The target was a putative thioesterase from Owenweeksia hongkongensis. Its binding site combined an exposed β-strand edge with a neighboring helix and loops.

Target sequence: MTAKHSISFTVRDSEIDDMGHVNNVVYLKWVQDVAISHWYSVAEPDDLENYKWVVRRHELDYLKAAMPNDIITATTWIESLEGVSSIRMVEIKRGDTILAKAKTTWIMLDAKTGRPARVTQKMQDSFLI

Starting 80-residue minibinder: MPTIDELAEALQRYLEERPDKFIDVADIQAAAASYLGFGERLILDLDPDFDEETGKWTYKFRVILERGGKSEEAEFEYTK

The predicted pose of the binder on its target:
């Protein structure tokens, strides 16, 4: 298990639907926000310039509703990072209650050629510890 | 409640309406997520293939919905 990265925030009024709870679409925004935050917190300047990631597979479980004024913690970690890919886990929580889970398989591409590129040892050391 | 085929068609239309946009996970997930309820699971599987002769990418999408202990699946392709 790798080091976890978290962001926390309060549900916004704009995120509430006509049924009085957070629109399910918003959970996906939160999943992406924490993944991006994690990448930028760890990636080296050369990695940001030389590589980009695209989704190969995404699995999302919706478990419970988020409500107005909830304080949400989105936590992410890399489950595997090898070859040309990574598996990223995300949990969206309110306190100790899990509201949603995501498992995303990302493929790393060389930013110049668009071809799959191998994850470096340096990346593995940075994200898996 | 939409069928898996209706969801796949909606995703295909979403992509076709935005031919110049890079395929963004959040946008695709947003289009799909509006059809899900709690206790359900969405699996989106995107398999890209690059055609060197045309210079275009073809994406094979497999969309899987798990509802009430059952699994439904549809596929479509999108070329950009």
């Amino acid at each position: 298990m790798t080091a976890k990265h978290s962001i926390s925030f309060t549900v916004r009024d704009s995120e509430i639907d006509d049924m009085g709870h957070v629109n399910n679409v918003v959970y996906l925004k939160w999943v992406q926000d924490v993944a991006i935050s994690h990448w930028y917190s760890v990636a080296e300047p050369d990695d940001l310039e030389n590589y980009k990631w695209v989704v190969r597979r995404h699995e999302l479980d919706y478990l419970k509703a988020a409500m107005p004024n909830d304080i949400i913690t989105a936590t992410t970690w890399i489950e595997s990072l090898e070859g040309v890919s990574s598996i990223r886990m995300v949990e969206i929580k309110r306190g100790d209650t899990i509201l949603a889970k995501a498992k995303t398989t990302w493929i790393m591409l060389d930013a110049k050629t668009g071809r799959p590129a191998r994850v470096t040892q340096k990346m593995q050391d940075s994200f898996l510890i | 409640m939409p069928t898996i085929d209706e969801l796949a068609e909606a995703l295909q239309r979403y992509l076709e309406e935005r031919p110049d946009k890079f395929i963004d996970v959040a946008d695709i997930q947003a289009a799909a997520a509006s059809y899900l309820g709690f206790g359900e699971r969405l699996i989106l599987d995107l398999d890209p293939d690059f055609d060197e002769e045309t210079g275009k990418w073809t994406y094979k999408f497999r969309v899987i919905l798990e509802r009430g202990g059952k699994s439904e699946e549809a596929e479509f392709e999108y070329t950009k």

The binder's first strand paired with the target between Arg56 and Tyr62, while its second helix lay against the target's helix. None of these binders was made or assayed; all structures and binding effects are predictions.

## Mutant 1

Changing binder Glu40 to Asp was predicted to strengthen binding greatly. Both residues made the same backbone hydrogen bond from the first strand to target Tyr62. Binder Phe38 gained a contact with target His21, but the contacts hardly explained so large an effect. This mutant became the parent sequence.

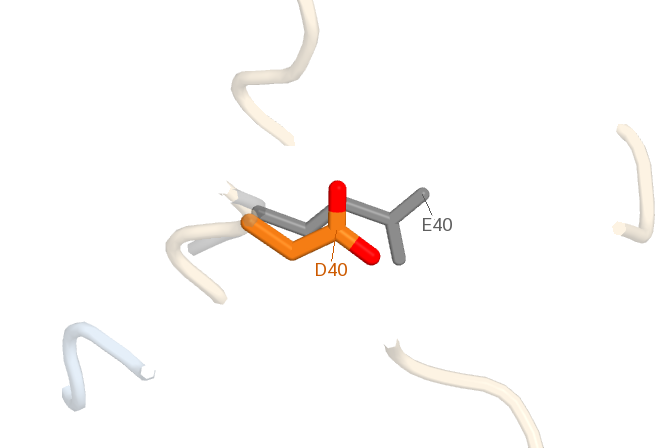
Glu40 to Asp, with the old side chain gray and the new orange; target residues, blue in close-ups, are too distant to appear here. Here and below, any dashes link polar atoms that lie close in one sampled model; the text counts only contacts that most of the models share.

## Mutant 2

Computed binding went up with Leu44 to Ile and Asp45 to Glu, both in the first strand. Position 44 kept its backbone bond to target His58. Asp45 had formed salt bridges with target Arg56 and Arg57, whereas the longer Glu bridged only Arg57 and also lay against it. Binder Gln29 gained a hydrogen bond to the target's His58 backbone. Neither mutation could be credited alone, and both were kept.

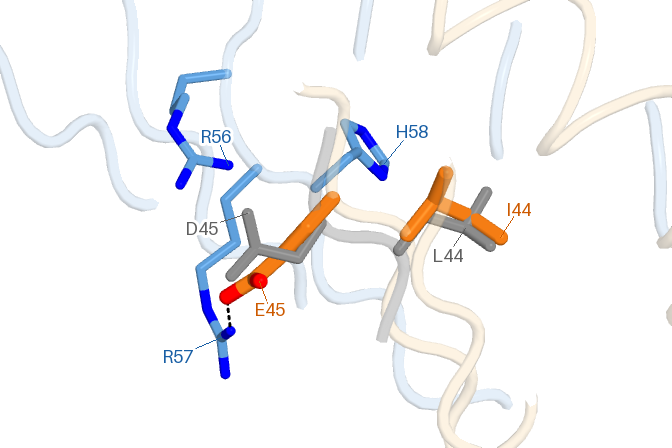
Leu44 to Ile and Asp45 to Glu, beside target Arg56, Arg57 and His58.

## Mutant 3

Leu46 to Met left predicted binding about the same. This strand position bonded to target Arg56 through its main chain, which Met supplied as well as Leu. The parent sequence was retained.

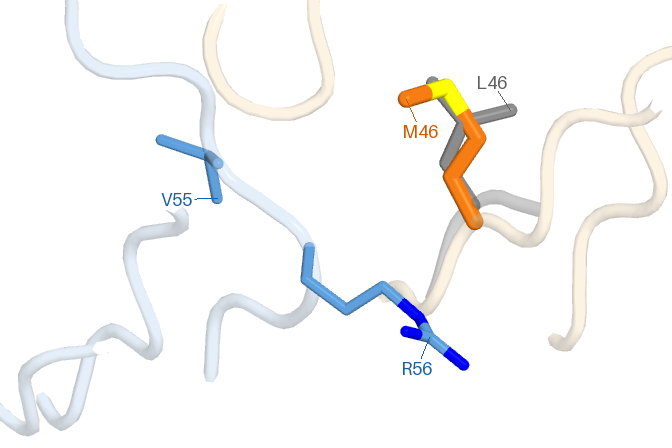
Leu46 to Met, near target Val55 and Arg56.

## Mutant 4

With Ala26 to Glu and Gln29 to Tyr in the second helix, the design was far less likely to bind, by the model. Ala26 had only grazed target Leu28 and Gln32; Glu hydrogen-bonded to Gln32 and reached Val55. Tyr29 added contacts with target Leu60 and Tyr62, but traded both of Gln's hydrogen bonds to His58 for one to the Leu60 backbone. The extra contacts may not have repaid that loss. Neither mutation was adopted.

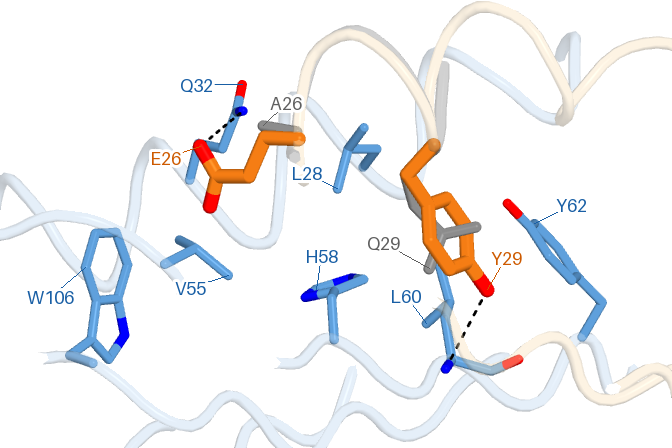
Ala26 to Glu and Gln29 to Tyr, among target residues including Gln32, His58, Leu60 and Tyr62.

## Mutant 5

Ile43 to Ser was expected neither to help nor to hurt. The smaller strand residue still touched target Glu59 but no longer Arg57, and binder Asp47 lost its salt bridge to target Arg56. These contacts apparently contributed little. Ile stayed.

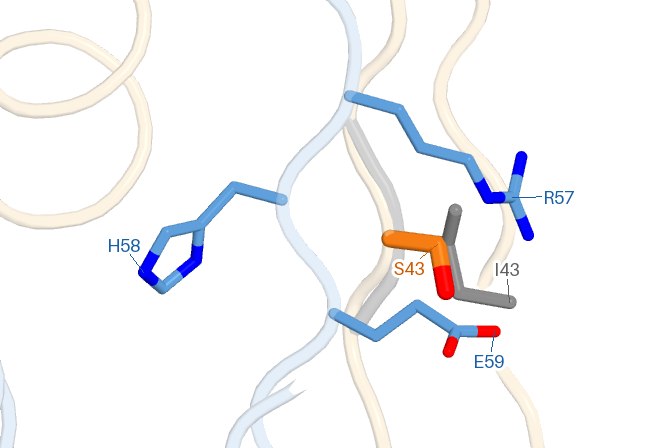
Ile43 to Ser, opposite target Arg57, His58 and Glu59.

## Mutant 6

Pairing Ala26 to Glu with Arg41 to Lys was expected to enhance affinity. Glu26 rested against target Gln32, Val55 and His58, a surface largely beyond alanine's reach. On the strand, Lys41 touched target Glu59 and Asp61 but formed a salt bridge only with Glu59, where Arg had bridged both. The result pointed to Tyr29 as the likelier liability in mutant 4. Both mutations joined the parent sequence.

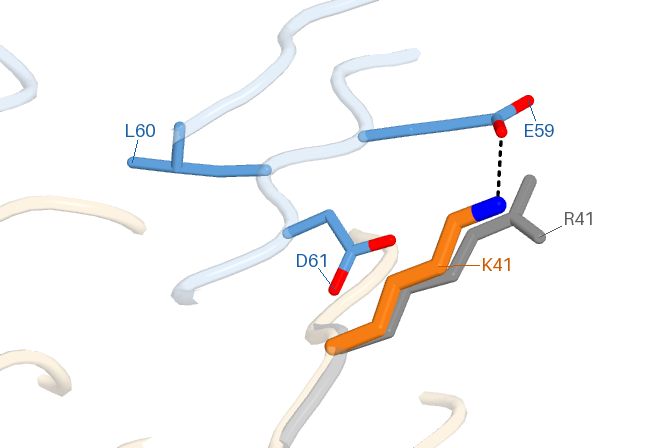
Arg41 to Lys, beside target Glu59, Leu60 and Asp61.

## Mutant 7

Leu36 to Val with Ile44 to Pro was predicted to weaken binding. In the loop, Val36 preserved the contacts with target Asn24 and Tyr62. Pro44 touched target His58 and retained a backbone bond to it, so the contacts showed no obvious loss. Proline lacks an amide hydrogen, however, and may have strained the strand pairing. The mutant was discarded.

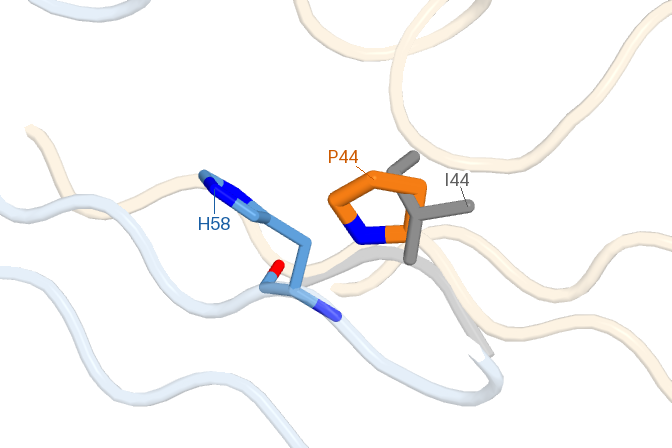
Ile44 to Pro, next to target His58.

## Mutant 8

Computed binding held steady for Arg13 to Lys. Neither side chain made lasting contact with the target from this position in the first helix. Arg was retained.

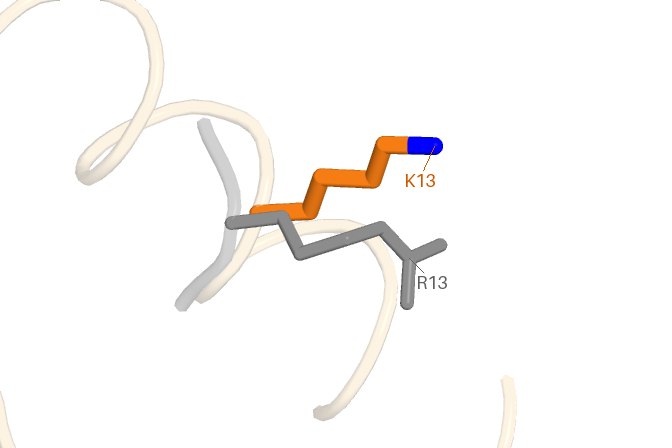
Arg13 to Lys, with no target residue near enough to show.

## Mutant 9

Binder Val25 to Leu and Gly37 to Asn were together expected to hurt. From the second helix, Val had touched only target Val55; Leu extended to Arg56 and Arg57, while binder Gln29 lost its bond to the target's His58 backbone. The larger side chain may have nudged the helix. Loop position 37 still only skimmed target Asn24 and Tyr62, although losing glycine's flexibility could also have mattered. Neither mutation was kept.

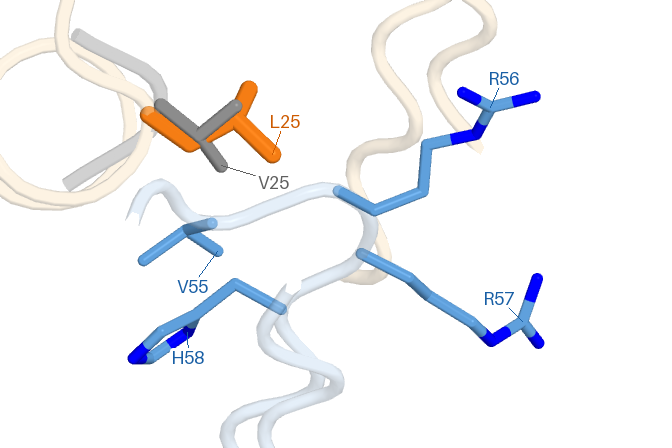
Binder Val25 to Leu, along target Val55 through His58.

## Mutant 10

Computed binding went down with Gln29 to Met and Leu46 to Met. Met29 still met target His58 and Leu60, but lost Leu28 and both hydrogen bonds to His58. Met46 preserved the backbone pairing with target Arg56 and had been neutral earlier, making the missing Gln amide the likelier cause. The parent sequence stood.

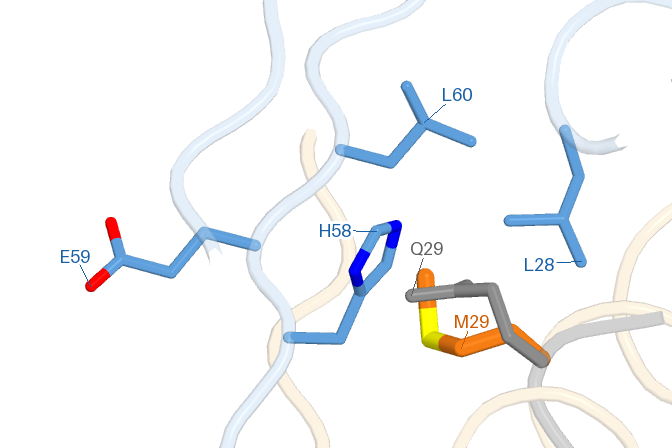
Gln29 to Met, facing target Leu28, His58 and Leu60.

## Mutant 11

After Phe22 to Tyr and Ala31 to Glu, the design was about as likely to bind, by the model. Loop residue Phe22 had no stable target contact in the parent sequence, and Tyr merely brushed target Val54. Helix position 31 had no steady partner in either form. Neither mutation was carried forward.

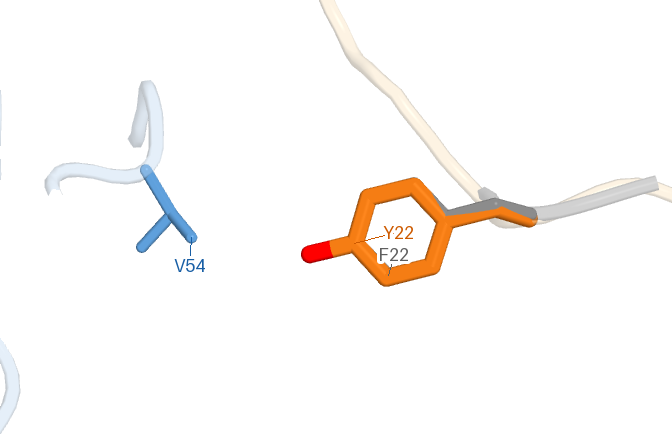
Phe22 to Tyr, near target Val54.

## Mutant 12

Binder Val25 to Leu with Ala33 to Ser was expected to reduce affinity. Ser33 kept alanine's contacts with Asn24 and Val25 on the target's helix. Leu25 spread from target Val55 onto Arg56 and His58, and binder Gln29 again lost its bond to the His58 backbone. The repetition suggested crowding by Leu, without clearing Ser. Both were dropped.

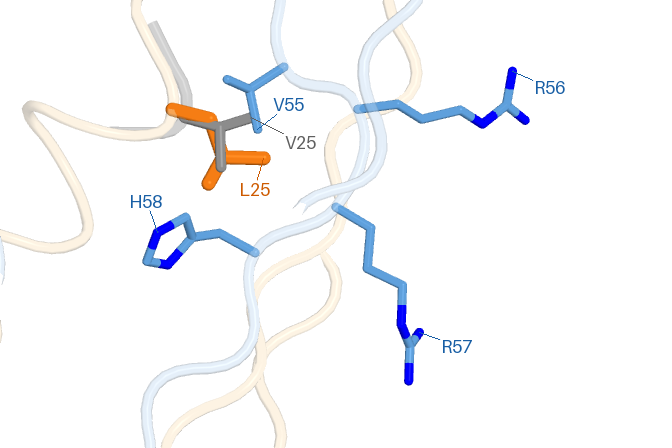
Binder Val25 to Leu, beside target Val55 through His58.

## Mutant 13

Gln29 to Met alone was predicted to weaken binding. Met touched the same target residues, Leu28, His58 and Leu60, but its thioether did not reproduce the amide's hydrogen bonds. Binder Glu26 also lost contact with target His58. Packing alone thus seemed insufficient here, and Gln stayed.

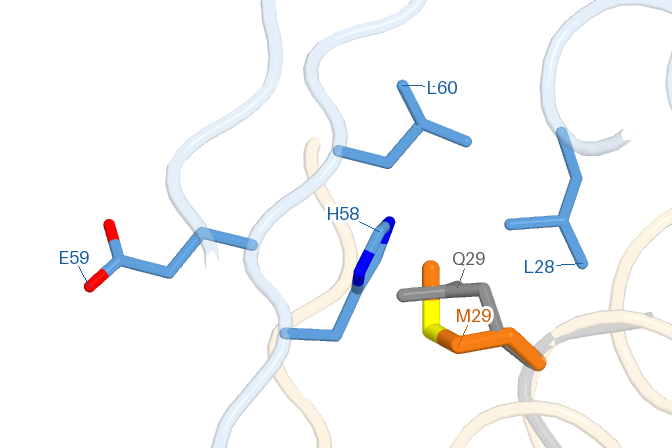
Gln29 to Met, with target Leu28, His58, Glu59 and Leu60.

## Mutant 14

Ala33 to Lys and Asp40 to Gln sent computed binding sharply down. Lys33 left target Asn24 and Val25 for Met19 and a salt bridge with Asp18. The binder shifted, its Val25 and Glu26 losing their hold on target Val55, although Gln40 kept the backbone bond to target Tyr62. Lysine was probably too long for the space between the helices. The mutant was rejected.

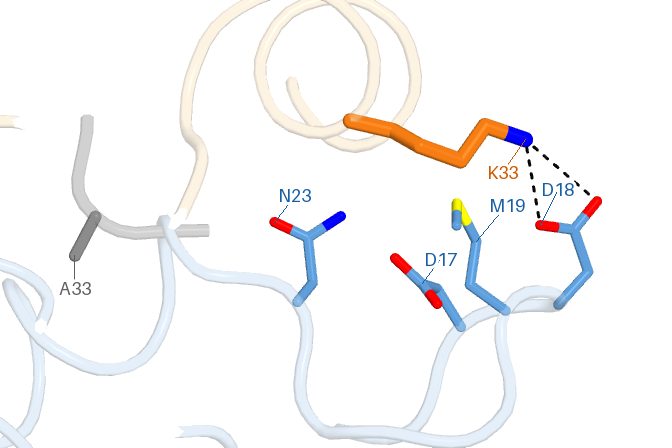
Ala33 to Lys, with the old binder overlaid on the new pose, near target Asp17, Asp18, Met19 and Asn23.

## Mutant 15

Leu46 to Pro made the design less likely to bind, by the model. Pro touched target Arg56 but lost the backbone bond that Leu and Met had both made, presumably for want of an amide hydrogen. Binder Glu26 also withdrew from target Val55 and His58. Leu was retained.

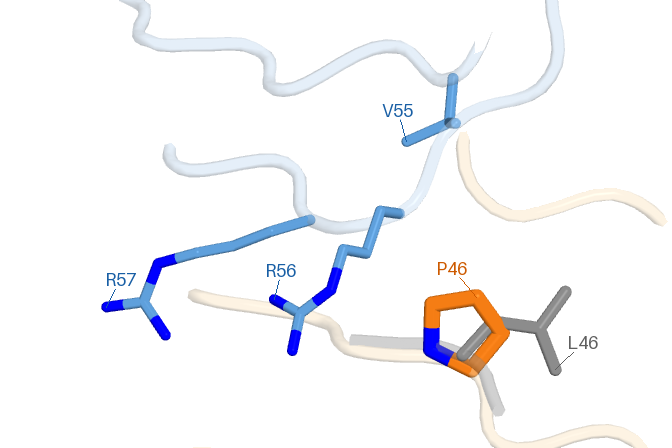
Leu46 to Pro, beside target Val55, Arg56 and Arg57.

## Mutant 16

Combining binder Val25 to Leu with Gln29 to Met was expected to hurt. Leu25 added contacts with target Arg57 and His58, while Met29 lost target Leu60 and the hydrogen bonds to His58. Added hydrophobic bulk apparently could not replace those polar interactions. The parent sequence was unchanged.

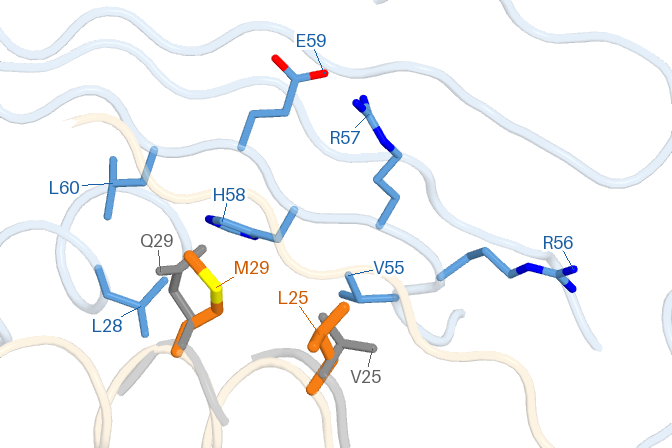
Binder Val25 to Leu and Gln29 to Met, against target Leu28 and Val55 through Leu60.

## Mutant 17

Lys41 to Trp with Leu42 to Trp was expected to reduce affinity severely. Lys41 had formed a salt bridge with target Glu59, and Leu42 a backbone bond with target Leu60. The mutant could not be placed reliably on the target, so its contacts were unknown. Two bulky rings may have disrupted the strand or the fold. Neither mutation was kept.

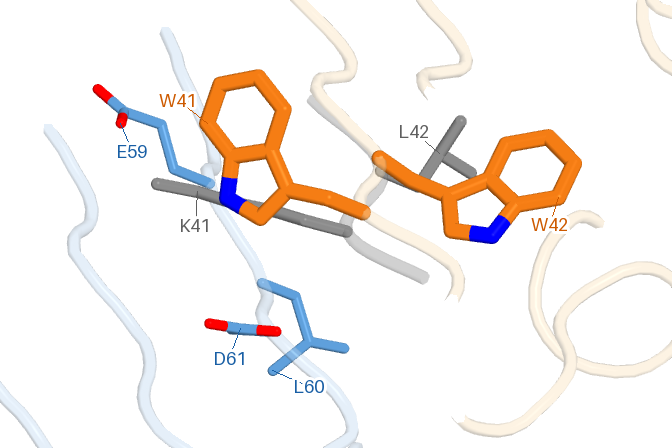
Lys41 to Trp and Leu42 to Trp, with target Glu59, Leu60 and Asp61.

## What the predictions favored

The best design was mutant 6, predicted to bind far more strongly than the start. It carried Ala26 to Glu, Glu40 to Asp, Arg41 to Lys, Leu44 to Ile and Asp45 to Glu.

Final sequence: MPTIDELAEALQRYLEERPDKFIDVEDIQAAAASYLGFGDKLIIELDPDFDEETGKWTYKFRVILERGGKSEEAEFEYTK

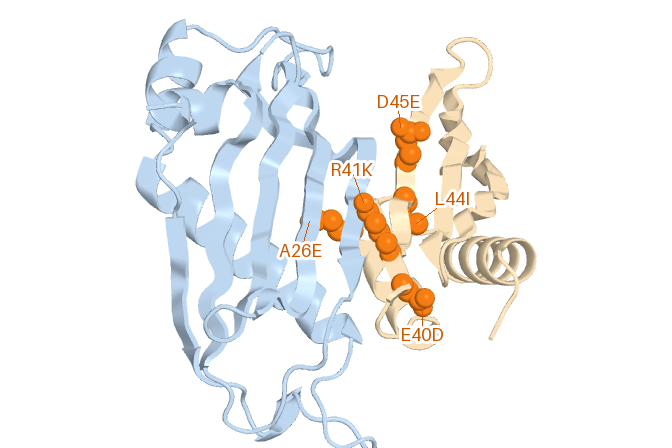
The final complex, with the target pale blue, the binder pale orange and the mutated side chains as orange spheres.

The predictions favored a binder strand, residues 39 to 46, paired through its backbone with target Tyr62, Leu60, His58 and Arg56. Asp was strongly preferred to Glu at binder position 40, for unclear reasons. Binder Lys41 and Glu45 complemented the charges of target Glu59 and Arg57, although neither was tested alone. Binder Phe38, never varied, set an aromatic ring among target His21, Tyr27 and Tyr62 through Ala65.

On the binder's second helix, the clearest preference was for Gln29, whose amide hydrogen-bonded to target His58. Paired mutations suggested a compact Val at 25, a longer Glu at 26 and a small Ala at 33. The substitutions tried at binder positions 13, 22, 31 and 43 mattered little. The predictions argued against replacing the Gln29 amide or putting proline in the pairing strand, and, from double mutants only, against enlarging positions 25 and 33 or placing tryptophans at both 41 and 42.